An aspartate on a strand of the bacterial enzyme 2-amino-4-hydroxy-6-hydroxymethyldihydropteridine pyrophosphokinase marks the centre of the target site, with further acidic residues around it and a pair of loop arginines to one side. The binder is a nanobody, numbered sequentially along its chain rather than by an antibody scheme. All structures and binding effects described here are computed, and none is measured.

Target sequence: MTRAFLSLGSNMGDSLTLLRNAVDSLDGVVAVSPLYRTDPVGGPEQDPFLNIVVEIDTDLTPHELLGVCHRLEAAADRVRVVRWGPRTLDVDIVWMDGVTIAEPDLEIPHPRMRSRRFVMAPLADLAPDVAGADWREQAEGHVDRLGPLAAESH

Starting nanobody: QVQLQESGGGLVQAGGSLRLSCAAAGRTAFTKRMGWFRQAPGKEREFVGTMLVGVGETYYADSVKGRFIISRDNAKNTVYLQMNSLKPEDTAVYYCAASERNYFEPGAYTYWGQGTQVTVSS

Structure prediction before any mutation:
Amino acid sequence: MTRAFLSLGSNMGDSLTLLRNAVDSLDGVVAVSPLYRTDPVGGPEQDPFLNIVVEIDTDLTPHELLGVCHRLEAAADRVRVVRWGPRTLDVDIVWMDGVTIAEPDLEIPHPRMRSRRFVMAPLADLAPDVAGADWREQAEGHVDRLGPLAAESH
Amino acid sequence: QVQLQESGGGLVQAGGSLRLSCAAAGRTAFTKRMGWFRQAPGKEREFVGTMLVGVGETYYADSVKGRFIISRDNAKNTVYLQMNSLKPEDTAVYYCAASERNYFEPGAYTYWGQGTQVTVSS
């Protein structure tokens, strides 16, 4: 069993459902961070982004785990409620304990994790040891902490 | 950073076929989608089709479904757009695009090529 962290993000109308379905499809879930919201900065108007980090314990190799991430993204795209473009779940491997990979198709730890507040804020909620003491100063962007992923009754 | 270069555009008669190529260079490990957009003179850029890089699934605009096929050569980091049964309304500059996200990142844009002209004559 290896401790790993996945970053999940979505910015389309049924984002909560996509995030919940993805978490429900993952094996070995240990913890799920609070939701965070990120508003786009500059450029065309877009829906806000929702982000979480998920902690898992896994026996999968890094490449097998990458395959899981790709399958979760593909499953989300098949549910096309927005007229067009593909929608839209991002699932990235952020960290795996004891793993360093820099290959053309896979990098772990994610080389941009520490500059991304939408990754680091939820990650720090689950794993302060991985996030480090200076993450607030190093990460860029603005996020709002929204609370747990759990579904609302209404 | 990812750099994209389109090629294969040109003049073709209606009903004909053309294959566009998009070569990707740079740090491509985090590319989640590669796809095609087009812009006719005086019109907004419109979506043509895209491929989920990880599993190879493809999605197309209704106007090109059944006529256009996206494929990828992973070893060459190249995406292709096979355009069949071309119509004059397919005339446009075609752009290859790549994204590390399924959405815009705050403060960043997706990567784009420079474009290649496709002209379909009657």
């Amino acid at each position: 069993m290896t401790r790993a962290f996945l970053s999940l993000g979505s910015n389309m109308g049924d984002s909560l459902t996509l995030l919940r379905n993805a978490v429900d499809s993952l094996d070995g879930v240990v913890a799920v961070s609070p939701l965070y919201r990120t508003d786009p900065v500059g450029g065309p108007e877009q829906d806000p982004f929702l982000n979480i980090v998920v902690e898992i314990d896994t026996d999968l190799t890094p490449h097998e785990l990458l395959g899981v991430c790709h399958r979760l993204e593909a499953a989300a795209d098949r549910v096309r409620v927005v007229r067009w473009g593909p929608r839209t779940l991002d699932v990235d491997i952020v960290w795996m304990d004891g793993v360093t990979i820099a290959e053309p198709d896979l990098e772990i730890p994610h080389p941009r994790m520490r500059s991304r507040r939408f990754v680091m804020a939820p990650l720090a909620d689950l794993a302060p040891d991985v996030a480090g003491a200076d993450w607030r100063e190093q990460a860029e962007g603005h996020v709002d902490r929204l609370g747990p992923l759990a579904a609302e009754s209404h | 950073q990812v750099q994209l270069q389109e090629s294969g555009g040109g003049l073709v008669q209606a009903g004909g076929s053309l294959r566009l190529s998009c070569a990707a260079a740079g740090r491509t490990a985090f590319t989640k989608r590669m796809g095609w957009f087009r812009q006719a003179p005086g019109k907004e850029r419109e979506f043509v089709g895209t491929m989920l890089v990880g599993v190879g699934e493809t999605y197309y605009a209704d106007s090109v479904k059944g006529r256009f096929i996206i494929s990828r050569d992973n070893a060459k980091n190249t995406v292709y757009l096979q355009m069949n049964s071309l119509k004059p309304e397919d005339t446009a500059v075609y752009y290859c695009a790549a994204s590390e996200r399924n959405y815009f990142e705050p403060g960043a844009y997706t990567y784009w090529g420079q474009g290649t002209q496709v002209t379909v004559s009657s």

That aspartate, target D90, meets both CDR1 and CDR3 of the starting nanobody, which serves as the first lead. Every replacement is made in the binder.

## Mutant 1: positions 32 and 101

As a result of K32->R + R101->W, predicted affinity decreases. In the current lead, CDR1 K32 forms salt bridges with target E73 and D92, and CDR3 R101 forms one with target D90. The mutant cannot be placed reliably, but tryptophan removes a positive charge facing this acidic patch, and arginine may fit poorly where lysine sits.

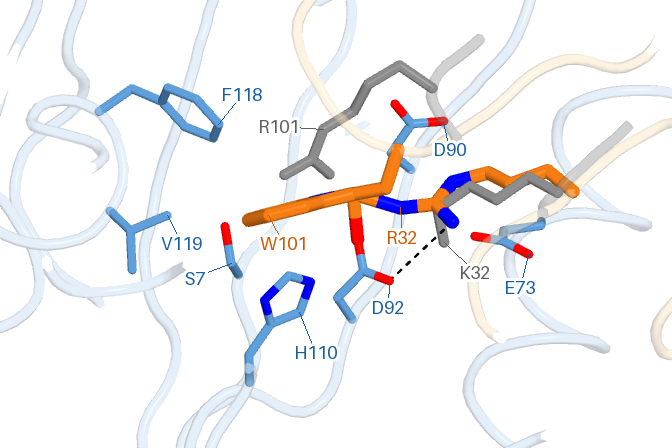
K32->R + R101->W near target E73, D90 and D92, with old side chains gray, new ones orange and target residues blue. Dashes in these pictures mark polar contacts in a single prediction; the text follows the consensus of the predictions, so the two can differ.

## Mutant 2: positions 57, 102 and 103

The predicted outcome of E57->F + N102->W + Y103->W for engagement of the target is a loss. Beforehand, CDR2 E57 pairs with target R78, while in CDR3 N102 hydrogen-bonds to target L89 and D90 and Y103 rests against target N11 and F49. No dependable pose emerges. The missing charge or the added bulk beside the strand could be responsible.

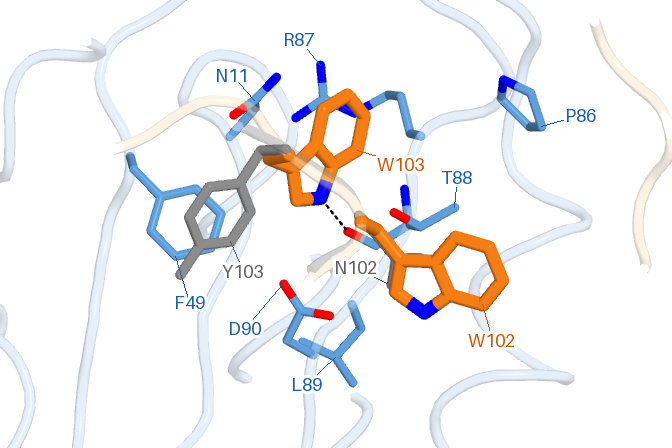
N102->W + Y103->W near target N11, F49, L89 and D90.

## Mutant 3: positions 30, 33 and 100

Upon F30->E + R33->K + E100->D, the complex is predicted to form less readily, and its geometry is uncertain. Binder F30 lies against target E107, H110 and P111, so glutamate there may meet a like charge. The other replacements keep their charges but shorten the side chains that bridge binder R33 to target D77 and binder E100 to target R112 and R116.

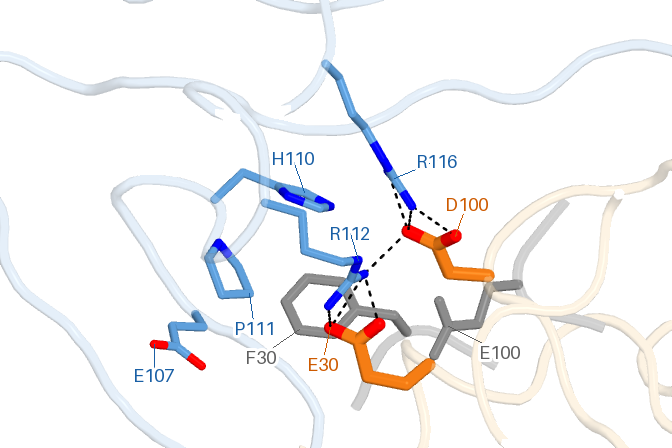
F30->E + E100->D near target E107, H110, R112 and R116.

## Mutant 4: positions 27, 33 and 100

As a result of R27->L + R33->F + E100->Q, computed affinity falls, and the starting design remains the current lead. Each replacement neutralises a salt-bridging residue: binder R27 pairs with target E107, R33 with target D77, and E100 with the target's loop arginines. Lost charge pairing is a plausible cause, although no trustworthy pose is available to confirm it.

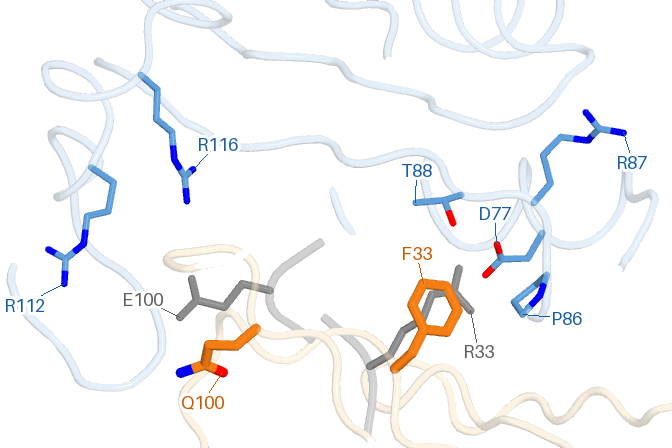
R33->F + E100->Q near target D77, R112 and R116.

## Mutant 5: position 30

The modelled outcome of F30->L for engagement is an improvement, making this mutant the current lead. The CDR1 phenylalanine touches target E107, H110 and P111, whereas leucine sits against P111 and R112. The nanobody shifts, and its K32 gains a salt bridge to target D90 while its F47 leaves target W84. A smaller hydrophobic side chain may let CDR1 settle more favourably.

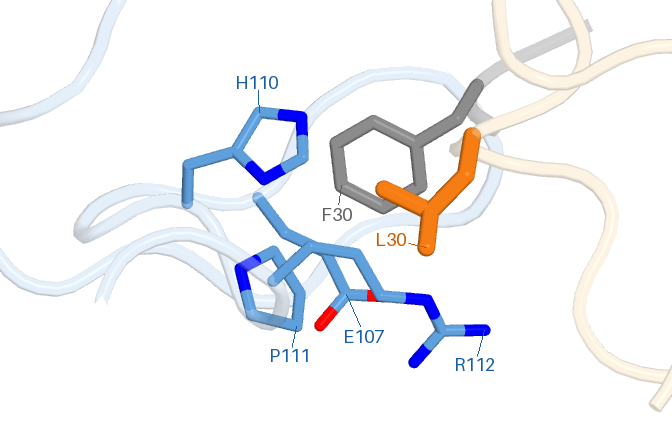
F30->L near target E107, H110, P111 and R112.

## Mutant 6: positions 28, 32 and 54

Upon T28->W + K32->N + G54->N, the complex is expected to form far less readily. Binder T28 and G54 only graze target P104 and H70, respectively, but K32 now bridges target E73, D90 and D92. Short, neutral asparagine cannot supply those salt bridges. This is the likeliest cause, though with the pose unresolved, crowding at the other positions remains possible.

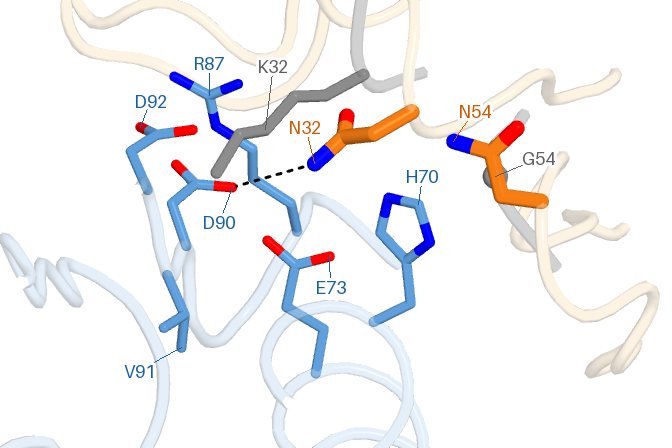
K32->N + G54->N near target H70, E73, D90 and D92.

## Mutant 7: positions 28 and 105

As a result of T28->V + E105->P, predicted affinity holds, and neither replacement is kept. Valine brushes target P104 just as threonine does. Proline gives up the contacts of binder E105 with target Q46 and W84, and binder K32 loses its bridge to target D90, apparently at little net cost.

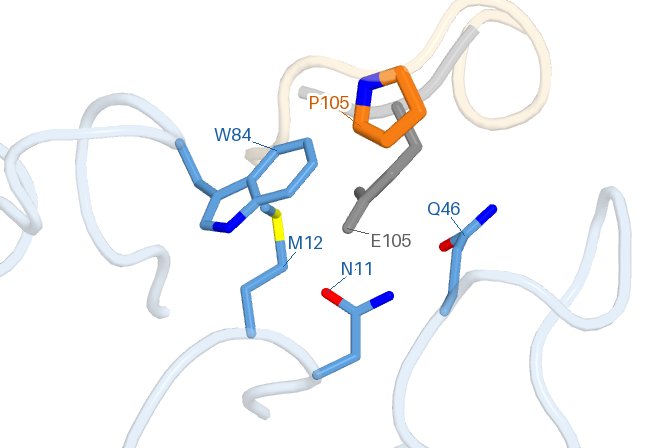
E105->P near target Q46 and W84.

## Mutant 8: positions 32, 100 and 105

The computed outcome of K32->Y + E100->Y + E105->V for engagement is a large loss. The mutant has no reliable placement. Since binder E105 appears dispensable in the previous mutant, suspicion falls on the tyrosines, which put bulky neutral rings in place of the charges facing the target's acidic cluster and its R112 and R116.

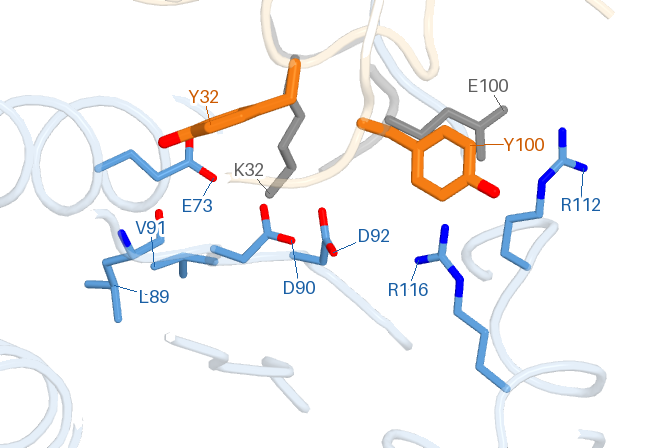
K32->Y + E100->Y, laid onto the earlier design's pose, near target E73, D90, D92, R112 and R116.

## Mutant 9: position 105

Upon E105->D, the modelled complex forms about as readily, and the current lead stands. Glutamate lies against target Q46 and W84, while the shorter aspartate scarcely reaches W84, which binder F47 touches again. This edge of the interface seems undemanding.

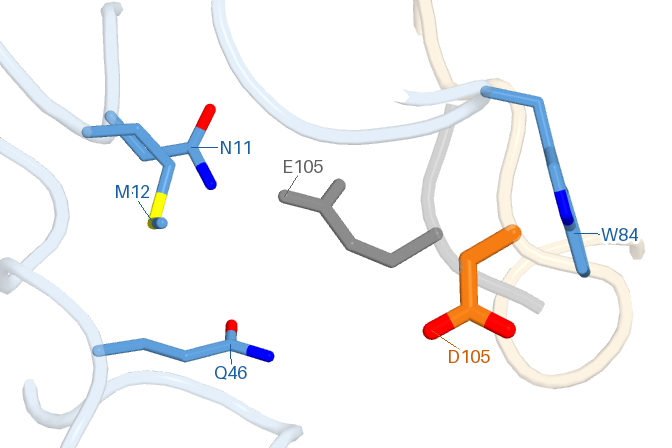
E105->D near target Q46 and W84.

## Mutant 10: positions 29, 103 and 104

As a result of A29->S + Y103->G + F104->K, predicted affinity increases, and all three are carried forward. In CDR1, serine keeps the backbone hydrogen bond to target P104 and adds a hydrogen bond to target E107. In CDR3, glycine surrenders the tyrosine's contact with target F49, and lysine forms a salt bridge with target D77, where phenylalanine only packs. Both new polar groups suit an acidic surface, but the three contributions cannot be separated.

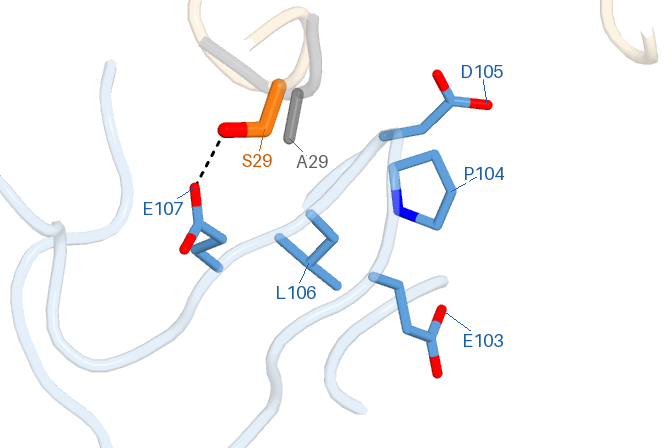
A29->S near target P104, D105 and E107.

## Mutant 11: positions 31 and 102

The predicted outcome of T31->I + N102->S for engagement is a large improvement, and this mutant becomes the current lead. Binder position 31 makes no persistent target contact with either residue. Serine retains the asparagine's hydrogen bonds to target D90 and the L89 backbone, and rests against target E73 instead of hydrogen-bonding to it. It may fit the strand more easily, or isoleucine may steady CDR1, but the contacts do not explain so large a gain.

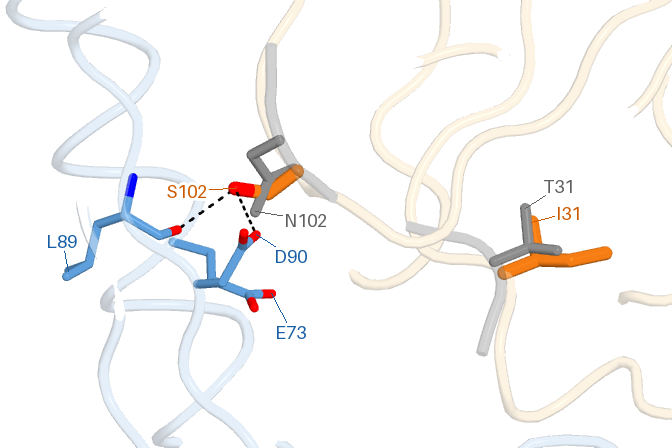
T31->I + N102->S with target E73, L89 and D90.

## Mutant 12: position 106

Upon P106->I, the complex is predicted to form about as readily, and proline is retained. Neither side chain at this CDR3 position touches the target consistently, which probably explains the indifference.

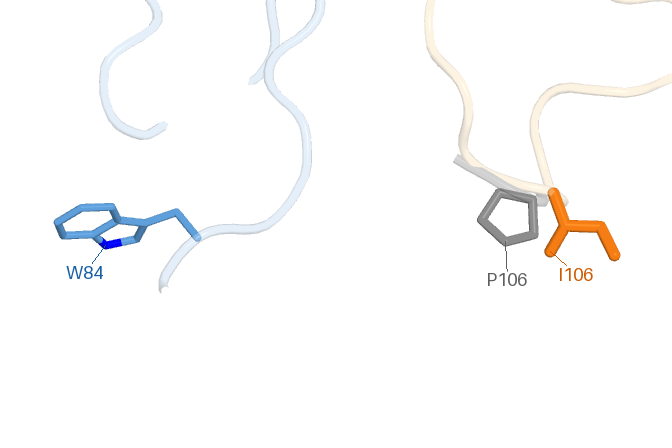
P106->I with target W84.

## Mutant 13: position 107

As a result of G107->E, computed affinity holds, leaving the current lead unchanged. The binder's glycine only skims target P44, and the glutamate finds no lasting partner on the target for its charge.

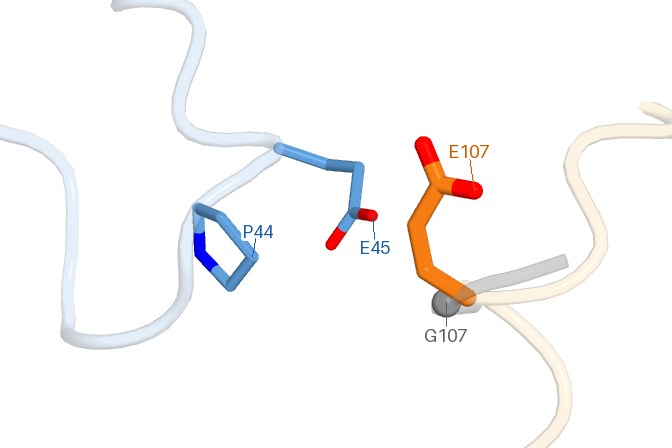
G107->E with target P44 and E45.

## Mutant 14: positions 103 and 104

The modelled outcome of G103->P + K104->F for engagement is a large loss. Proline reaches target F49, but phenylalanine forfeits the salt bridge to target D77 and gains no stable contact. The nanobody moves, and its K32 no longer bridges to target D90. Earlier leads tolerate phenylalanine at 104, so proline's rigid backbone may compound the loss of charge.

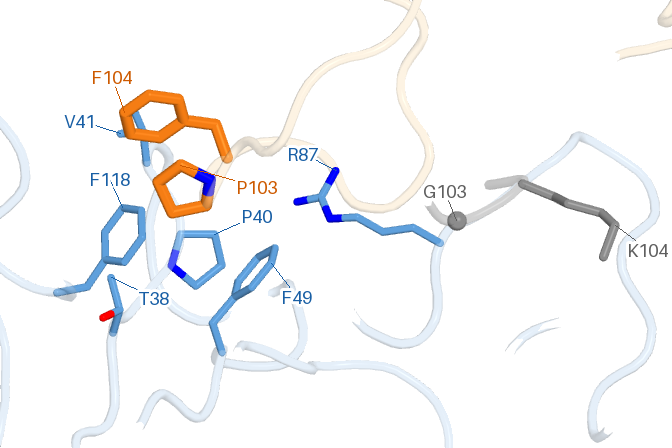
G103->P + K104->F, with the old binder laid onto the new pose, near target F49, R87 and F118.

## Mutant 15: position 33

Upon R33->A, the complex is expected to form far less readily. Alanine cannot replace the arginine's salt bridge to target D77. The pose also changes, costing binder K32 its bridge to target D90 and binder L52 its contact with target A74. This single replacement suggests that R33 holds the nanobody in register against the target helix.

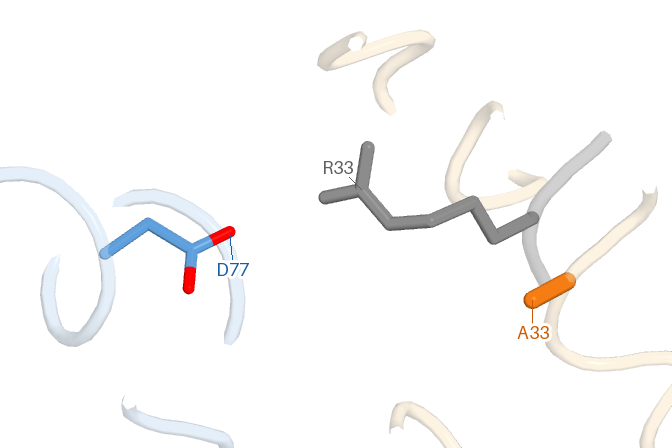
R33->A near target D77.

## What the predictions favour

The best design overall is mutant 11, predicted to bind far better than the start. It carries A29->S + F30->L + T31->I + N102->S + Y103->G + F104->K.

Final nanobody: QVQLQESGGGLVQAGGSLRLSCAAAGRTSLIKRMGWFRQAPGKEREFVGTMLVGVGETYYADSVKGRFIISRDNAKNTVYLQMNSLKPEDTAVYYCAASERSGKEPGAYTYWGQGTQVTVSS

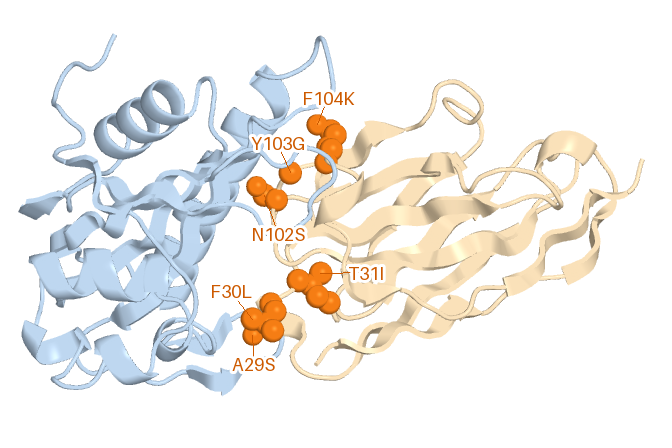
The final complex, with the target pale blue, the binder pale orange and side chains that differ from the start as orange spheres.

The predictions favour a binder that matches the site's charges. Binder K32 faces target E73, D90 and D92, binder R33 and K104 share target D77, and binder R27 pairs with target E107. Acidic residues suit binder position 100, opposite target R112 and R116, and position 57, opposite target R78. Of these, only R33 is tested alone, so the others rest on contacts and combined replacements.

Around these charges, the models prefer modest side chains in the binder: leucine over phenylalanine at 30 and, as parts of combinations, hydrogen-bonding serines at 29 and 102, isoleucine at 31 and glycine at 103. Binder positions 105 to 107 tolerate change without evident benefit. The predictions argue against neutralising or shortening the salt-bridging residues, and against combinations that put tryptophan at 102 and 103 or proline at 103.